# Shaping a nanobody against a bacterial methyltransferase

The target was a bacterial methyltransferase: MAFGGLGVKVRALLRPSELHENPAREPSSVSLDDMKKIEHDIIRFLLPRGRLLTEGSSSREEMLCLATAVQRTNARLVGEIGFNVGFSSHAFLTAGPETHVVSFDLGEHGGTKVGKRLVDKRYPARHTLIYGDSLKTVPEFKRNNPDLRFDLVFIDGGHEYEVAKADIVNMKALCSEKTVVVIDDLTPWHSWGEGPTQAWTEAIQEGIIVQDALYIDGKPADAIKPPGKRCWALGRYIFSDSLD

The starting nanobody, numbered sequentially along its chain, was: EVQLLESGGGLVQPGGSLRLSCAASGFTPDDYIDSWVRQAPGKGPEWVSGISNQGDYTYYADSVQGRFTISRDNSKNTLYLQMNSLRAEDTAVYYCARILFAFSKGQYNVLDLDSRGQGTLVTVSS

Here is the predicted structure of the unmutated complex.
Amino acid sequence: MAFGGLGVKVRALLRPSELHENPAREPSSVSLDDMKKIEHDIIRFLLPRGRLLTEGSSSREEMLCLATAVQRTNARLVGEIGFNVGFSSHAFLTAGPETHVVSFDLGEHGGTKVGKRLVDKRYPARHTLIYGDSLKTVPEFKRNNPDLRFDLVFIDGGHEYEVAKADIVNMKALCSEKTVVVIDDLTPWHSWGEGPTQAWTEAIQEGIIVQDALYIDGKPADAIKPPGKRCWALGRYIFSDSLD
Amino acid sequence: EVQLLESGGGLVQPGGSLRLSCAASGFTPDDYIDSWVRQAPGKGPEWVSGISNQGDYTYYADSVQGRFTISRDNSKNTLYLQMNSLRAEDTAVYYCARILFAFSKGQYNVLDLDSRGQGTLVTVSS
Repeated sequence: MAFGGLGVKVRALLRPSELHENPAREPSSVSLDDMKKIEHDIIRFLLPRGRLLTEGSSSREEMLCLATAVQRTNARLVGEIGFNVGFSSHAFLTAGPETHVVSFDLGEHGGTKVGKRLVDKRYPARHTLIYGDSLKTVPEFKRNNPDLRFDLVFIDGGHEYEVAKADIVNMKALCSEKTVVVIDDLTPWHSWGEGPTQAWTEAIQEGIIVQDALYIDGKPADAIKPPGKRCWALGRYIFSDSLD
Repeated sequence: EVQLLESGGGLVQPGGSLRLSCAASGFTPDDYIDSWVRQAPGKGPEWVSGISNQGDYTYYADSVQGRFTISRDNSKNTLYLQMNSLRAEDTAVYYCARILFAFSKGQYNVLDLDSRGQGTLVTVSS
């Protein structure tokens, strides 16, 4: 399958084996240990190449949440704003063997190209990385793919309020009522969290988003409040619909 | 706050061996990677080896793979680098650094030695 204007082909080839098939196939639930293995696989590629590491203490729990969301929704197509060096992309792709991920990233992090190479090595033909300003590239992707709807989206891009808000608003056009939305950086006690938190809160107040769950460092929370190193939410877009 | 102190450097002939130590003090509640970084005269810093805080993952630069062994003793809060089959190009000041393991946000450049101590000098010369 090709995405319009991007030249991406997504193929799912299922071929019965000429050997007898194993009748019992149990998809394993992803675990924190699986996420730890991914962390170290990425580090193994970054450190010898002198690339920057991304800092965080509870992101294993976020990766597990992302991977679990893919499995629970049987997501086939995931969109993410913010690739960095690919931690979240690996979480999505390991969780769903049929999953394709489209990532939007500015491309300024020195390790992004190395991260892209590793993702493609581990998950051939299952990842698309679009470089550029998400304020431009997300609407362009919509124009080139007018019927495409993501099953899951992860908003983890720029930290300025205007960028975070535009990312929330613009991604809606690539989503449906069934799309699970995940937003990161809800940590207003850190400078990088002020913008995303304001944008998310306003999106809820404006009726763009319904928040379904909130997590601080992997534990359910009922409010965005310190302490915590990571805070993220799950939600859904609200579509005004005259039929319903 | 963590303090890291290197020792064990010296002068050694090519083909010789040295064992470097890095004593750590302080507590780090999260996962981290302790690393050795070296800087040869007139060159930029080069990452050499790393080990996870529990010791279950080790990493080596291609230039030292098979010759150097990183290890740790958590009862002594000490990191080690066993250097065998030393070559002239291994001559450098060796530093240890603790890298907090992170996902998605922030950046930590393992080659940023602004906070480094004096290091320990290894000279490989005949």

Every structure and binding outcome here is a prediction drawn from a modelled interface, not a measurement.

## The CDR3 tip

In round 1, our calculations indicated that F103P favored complex formation. Phe103 had rested against target Glu39 and Ser59, with a backbone hydrogen bond to Arg230. Proline only grazed target Trp192, Lys229 and Arg230, while binder Lys105 gained contact with target Glu55. Proline restricts the backbone, so the benefit may have come from loop shape. This variant became the template for subsequent mutations.

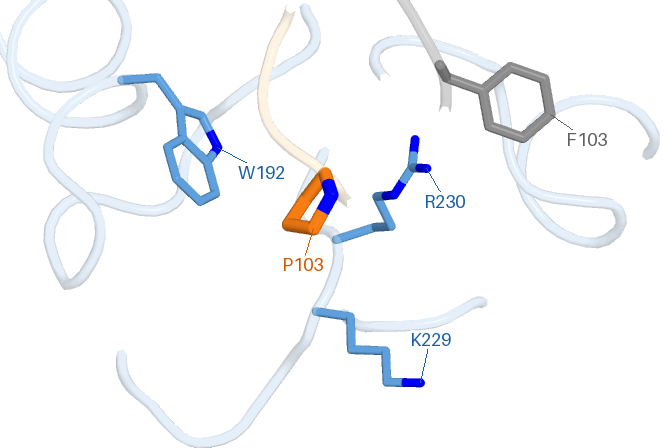
F103P near target Trp192, Lys229 and Arg230, with the old side chain overlaid in gray, the new one orange and target residues blue. Dashes in these pictures mark polar contacts in a single prediction; the text follows the consensus of the predictions, so the two can differ.

In round 2, P103V+K105N+Y108A weakened the predicted association relative to the template. Asn105 kept lysine's contact with target His159 but traded Glu55 for Trp192, while binder positions 103 and 108 stayed peripheral. Losing either proline's rigidity or lysine's charge could have been responsible.

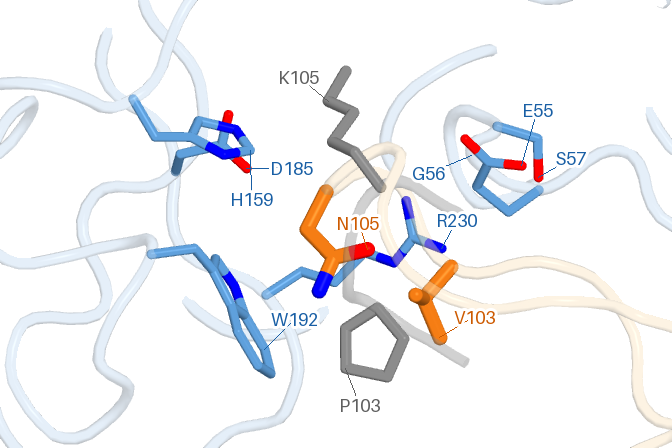
K105N and P103V near target Glu55, His159, Asp185 and Trp192.

## CDR2 and the flanks of CDR3

Round 3's Y57T was predicted to leave a far poorer binder than the template. Tyr57 had lain against Lys36 and His40 on a target helix, and the variant could not be placed reliably. Threonine was probably too short to cover the same surface.

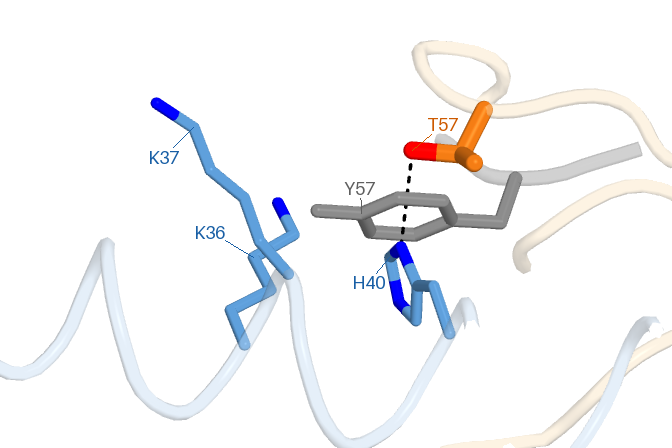
Y57T beside target Lys36, Lys37 and His40.

Round 4 introduced D56W+A102K+Q107Y, and predicted binding declined steeply. In the template, Asp56 formed a salt bridge with target Lys36, Ala102 brushed target Thr54, and Gln107 hydrogen-bonded to target His109. No dependable model emerged to show which replacement did the harm.

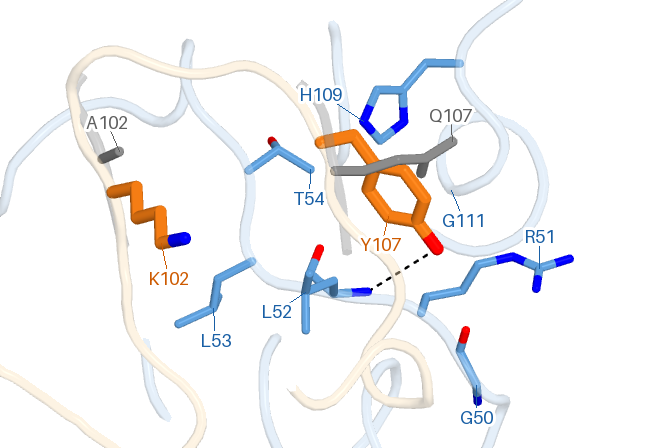
Q107Y and A102K near target Leu53, Thr54 and His109.

In round 5, the modelled interaction of P103D+S104N+Q107T lost strength against the template. Asp103 leaned on target Lys229, Asn104 loosened serine's contact with target Trp192, and Thr107 met target Glu55 instead of His109. As in round 2, proline's removal accompanied a decline, though not in isolation.

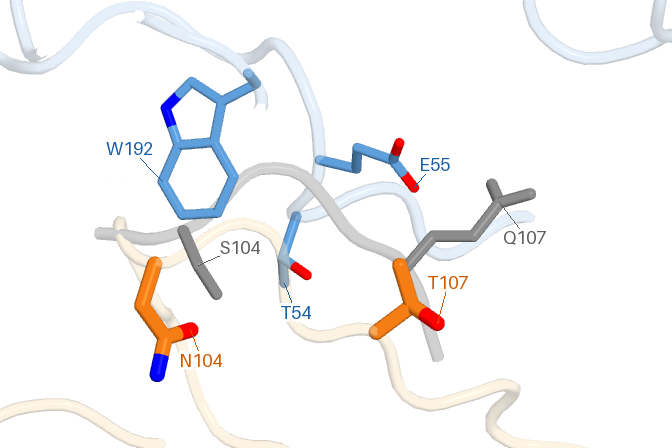
Q107T and S104N, with the old binder overlaid, near target Thr54, Glu55 and Trp192.

## The target helix and the Glu55 loop

For round 6, calculations indicated that Q54D+F101M+S104P+Q107Y favored the complex. Gln54 had lacked a steady partner, whereas Asp54 took over binder Asp56's salt bridge to target Lys36. Flexible Met101 reached target Glu39 and His40 as well as Ile43, phenylalanine's partner. Pro104 gave up serine's packing against target Trp192, and Tyr107 left target His109 to pair its backbone with that of Glu55. The mutations' separate contributions were unresolved, and all four entered the new template.

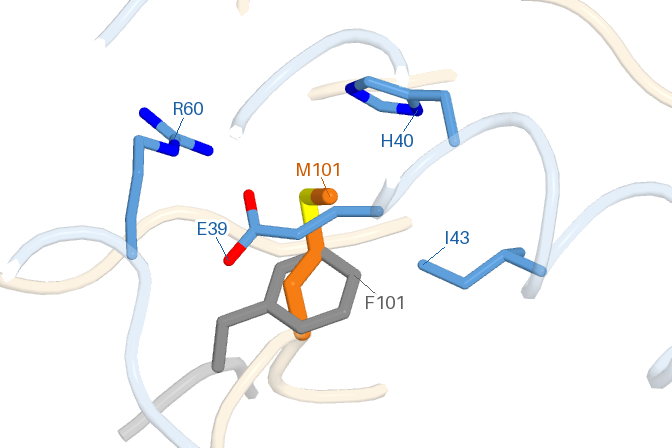
F101M, with the old binder overlaid, near target Glu39, His40, Ile43 and Arg60.

In round 7, I33H+S52Q+M101W+Y108T greatly weakened the predicted association. His33 put a polar ring against target Ile43, Gln52 remained marginal, and Trp101 exchanged target Glu39 and His40 for Leu53 and Phe87. Thr108 lost tyrosine's contacts with target Thr54 and Glu55. The binder shifted, and its Lys105 lost the salt bridge to target Asp156. Crowding around target Ile43 may have displaced it.

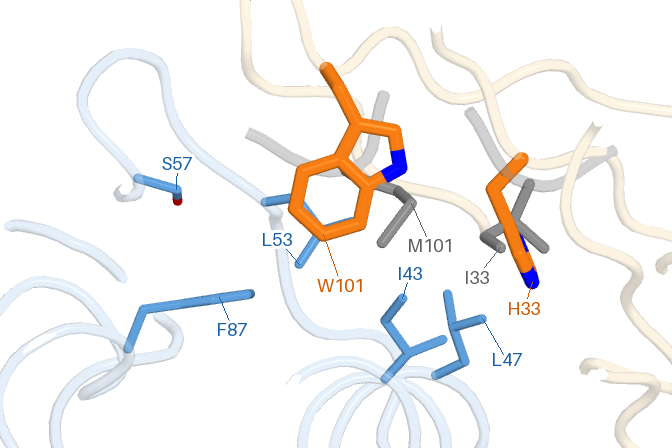
M101W and I33H, with the old binder overlaid, near target Ile43, Leu53 and Phe87.

Round 8's Y107V was predicted to leave binding about unchanged, and it was not kept. The backbone hydrogen bond to target Glu55 disappeared, but binder Pro103 gained one to target Gly56, perhaps compensating. The aromatic ring at 107 appeared dispensable.

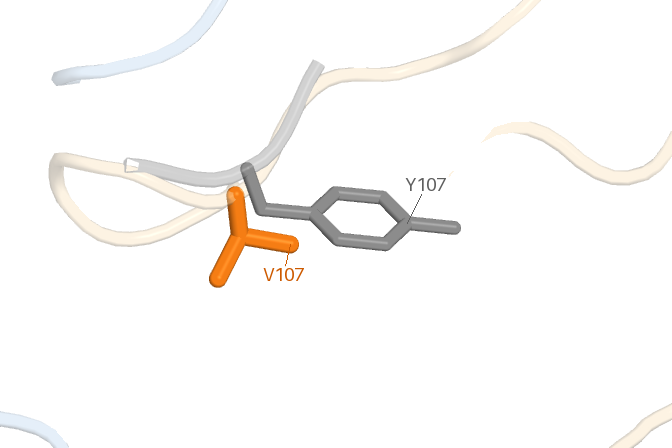
Y107V, with no target residue close enough to be drawn.

Round 9 brought D31Y+D54R+Y59R+Y108L, and the computed outcome was a sharp decline. Asp31 and Asp54 had paired with target Arg60 and Lys36, respectively, and Tyr108 had rested on target Thr54 and Glu55. Tyr59 had hydrogen-bonded to target His40 while covering Ile43 and Arg44. The variant's placement was uncertain, but arginines facing this helix's basic residues would plausibly be repelled.

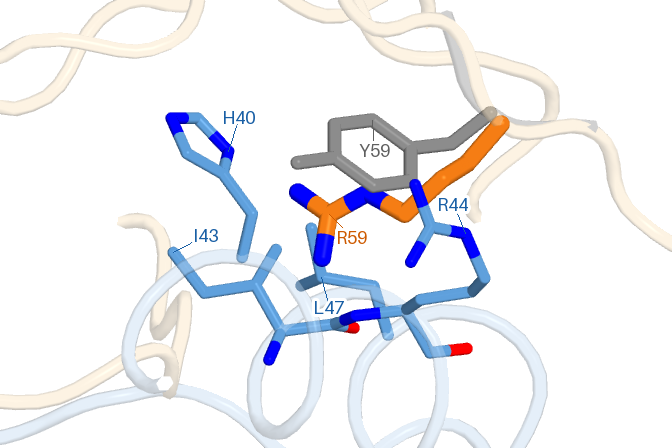
Y59R laid onto the earlier pose, beside target His40, Ile43, Arg44 and Leu47.

In round 10, L100D+M101I+A102D roughly kept the template's predicted strength and was not carried forward. Position 100 still only skimmed target Leu53, and Ile101 retained just Ile43 among methionine's target partners. Asp102 gained a salt bridge to target Arg230 but sat near the like-charged Glu61, while binder Asp30 lost its bridge to target Lys229. These gains and costs may have cancelled.

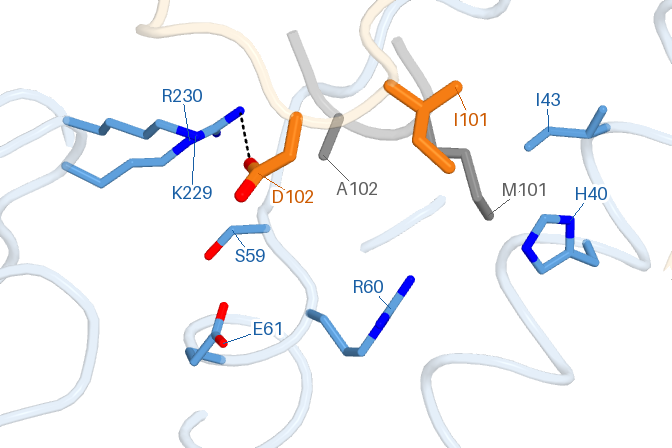
M101I and A102D near target Ile43, Glu61, Lys229 and Arg230.

In round 11, calculations indicated that D30W+S52F+Y57N+M101Q strongly disfavored complex formation. The mutations removed the charge paired with target Lys229, added bulk near target His40, and put polar amides where binder Tyr57 and Met101 had covered the helix. No reliable arrangement was found. Judging from round 3, losing Tyr57 alone might have sufficed.

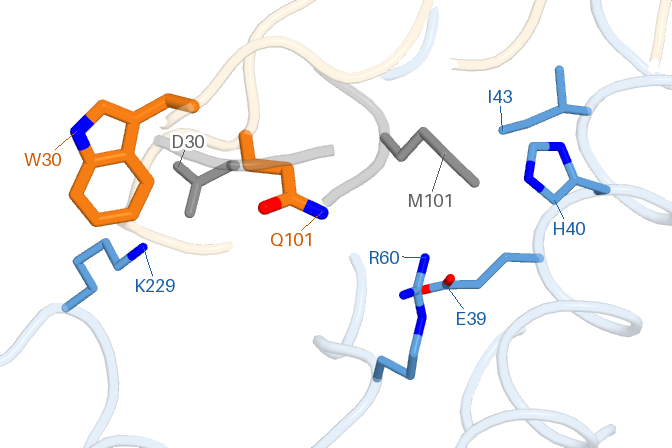
M101Q and D30W laid onto the earlier pose, near target Glu39, His40, Ile43 and Lys229.

## The acidic pocket

In round 12, D54Y+Y57T+K105H+N109V severely weakened the modelled association. Lys105 had reached between target His159 and Trp192 to pair with Asp156 and Asp185, and binder Asn109 had hydrogen-bonded to the backbone of target Leu53. Histidine, shorter and mostly neutral, is a poor substitute for lysine. However, the helix-facing Asp54 and Tyr57 also left the binder, and no trustworthy structure separated the causes.

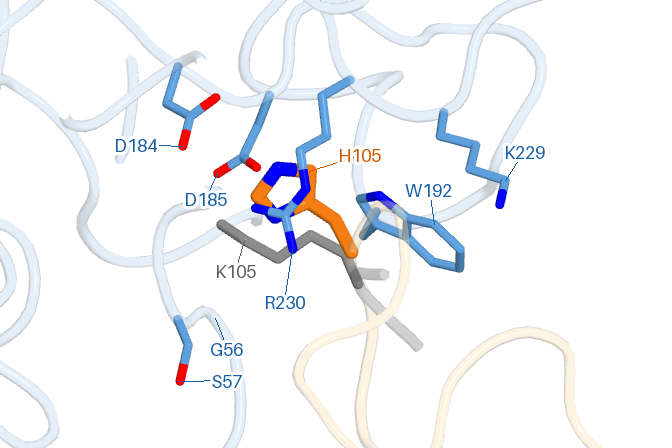
K105H near target Asp184, Asp185 and Trp192.

Round 13's K105G was predicted to leave a poorer binder than the template. Glycine surrendered the pocket's salt bridges and packing, merely brushing target Glu55. Renewed contacts from binder Asp56 and Tyr57 to target Lys36 did not make up the difference. This lone mutation suggested that lysine's reach and charge mattered, although glycine may also have loosened the loop.

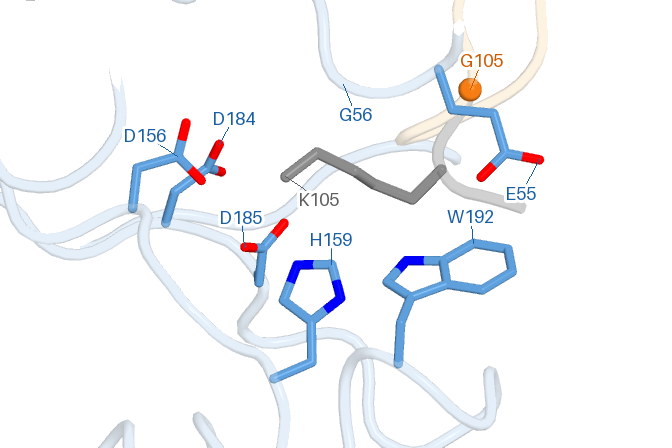
K105G near target Asp156, His159, Asp185 and Trp192.

## The helix face and its neighbouring loops

Round 14 introduced Y59R+A102L+P104Y+N109T, and predicted binding fell steeply. Ala102 had sat against target Ser59, and Pro104 had lightly touched target Glu55 and Arg230. Both became bulkier, while the binder residues bonded to target His40 and Leu53 were replaced. The complex could not be modelled with confidence. As in round 9, Y59R was a suspect, but it was never tested alone.

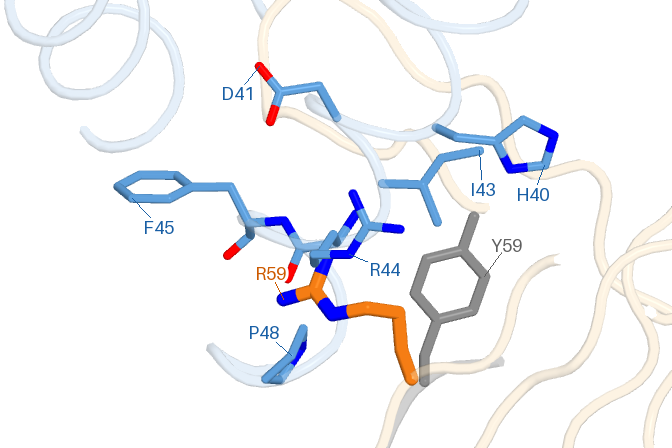
Y59R laid onto the earlier pose, near target His40, Ile43, Arg44 and Pro48.

In round 15, the predicted interaction of D31E+M101I+N109D gained strength over the template, and the mutations were kept. The longer Glu31 preserved the salt bridge to target Arg60 and added packing against it. Ile101 held target Glu39 and Ile43 but not His40, and Asp109 lost the bond to target Leu53. Binder Asp56 and Tyr57 re-engaged target Lys36. A closer fit to these basic residues may have outweighed the losses.

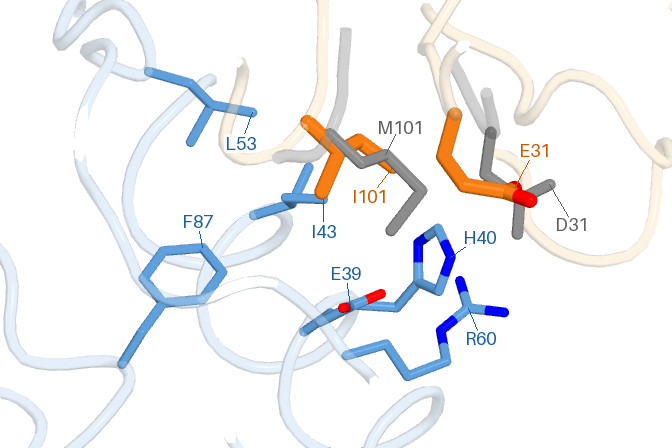
M101I and D31E near target Glu39, Ile43 and Arg60.

## The whole interface

The round 15 variant ranked best overall, with far better predicted binding than the start and a moderately confident interface. It carried D31E+Q54D+F101I+F103P+S104P+Q107Y+N109D, giving the sequence: EVQLLESGGGLVQPGGSLRLSCAASGFTPDEYIDSWVRQAPGKGPEWVSGISNDGDYTYYADSVQGRFTISRDNSKNTLYLQMNSLRAEDTAVYYCARILIAPPKGYYDVLDLDSRGQGTLVTVSS

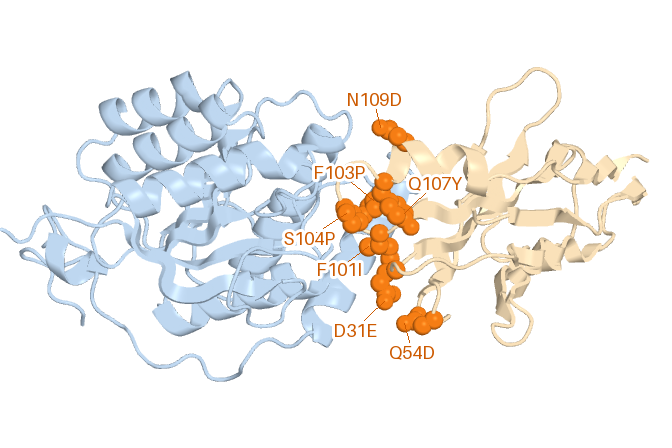
The final complex, with the target pale blue, the binder pale orange and side chains that differ from the start as orange spheres.

The predictions favored a binder that covered the target helix around His40 and Ile43, using tyrosines at 57 and 59 and moderately sized hydrophobic residues at 33 and 101. Framework Trp47 lay against target Leu47 and Pro48. Around this patch they favored acidic side chains, with binder position 30 facing target Lys229, 31 facing Arg60, and 54 and 56 facing Lys36. In CDR3 they favored proline at 103, backbone hydrogen bonds to target Glu55, Gly56 and Arg230, and a long, positive lysine at 105 for the acidic pocket.

Single mutations supported binder Tyr57, Pro103 and Lys105 most directly, and showed that position 107 tolerated valine. The predictions argued against shortening 57 or 105 and, less certainly because the mutations came in groups, against arginine at 54 or 59 and very bulky or polar residues at 101.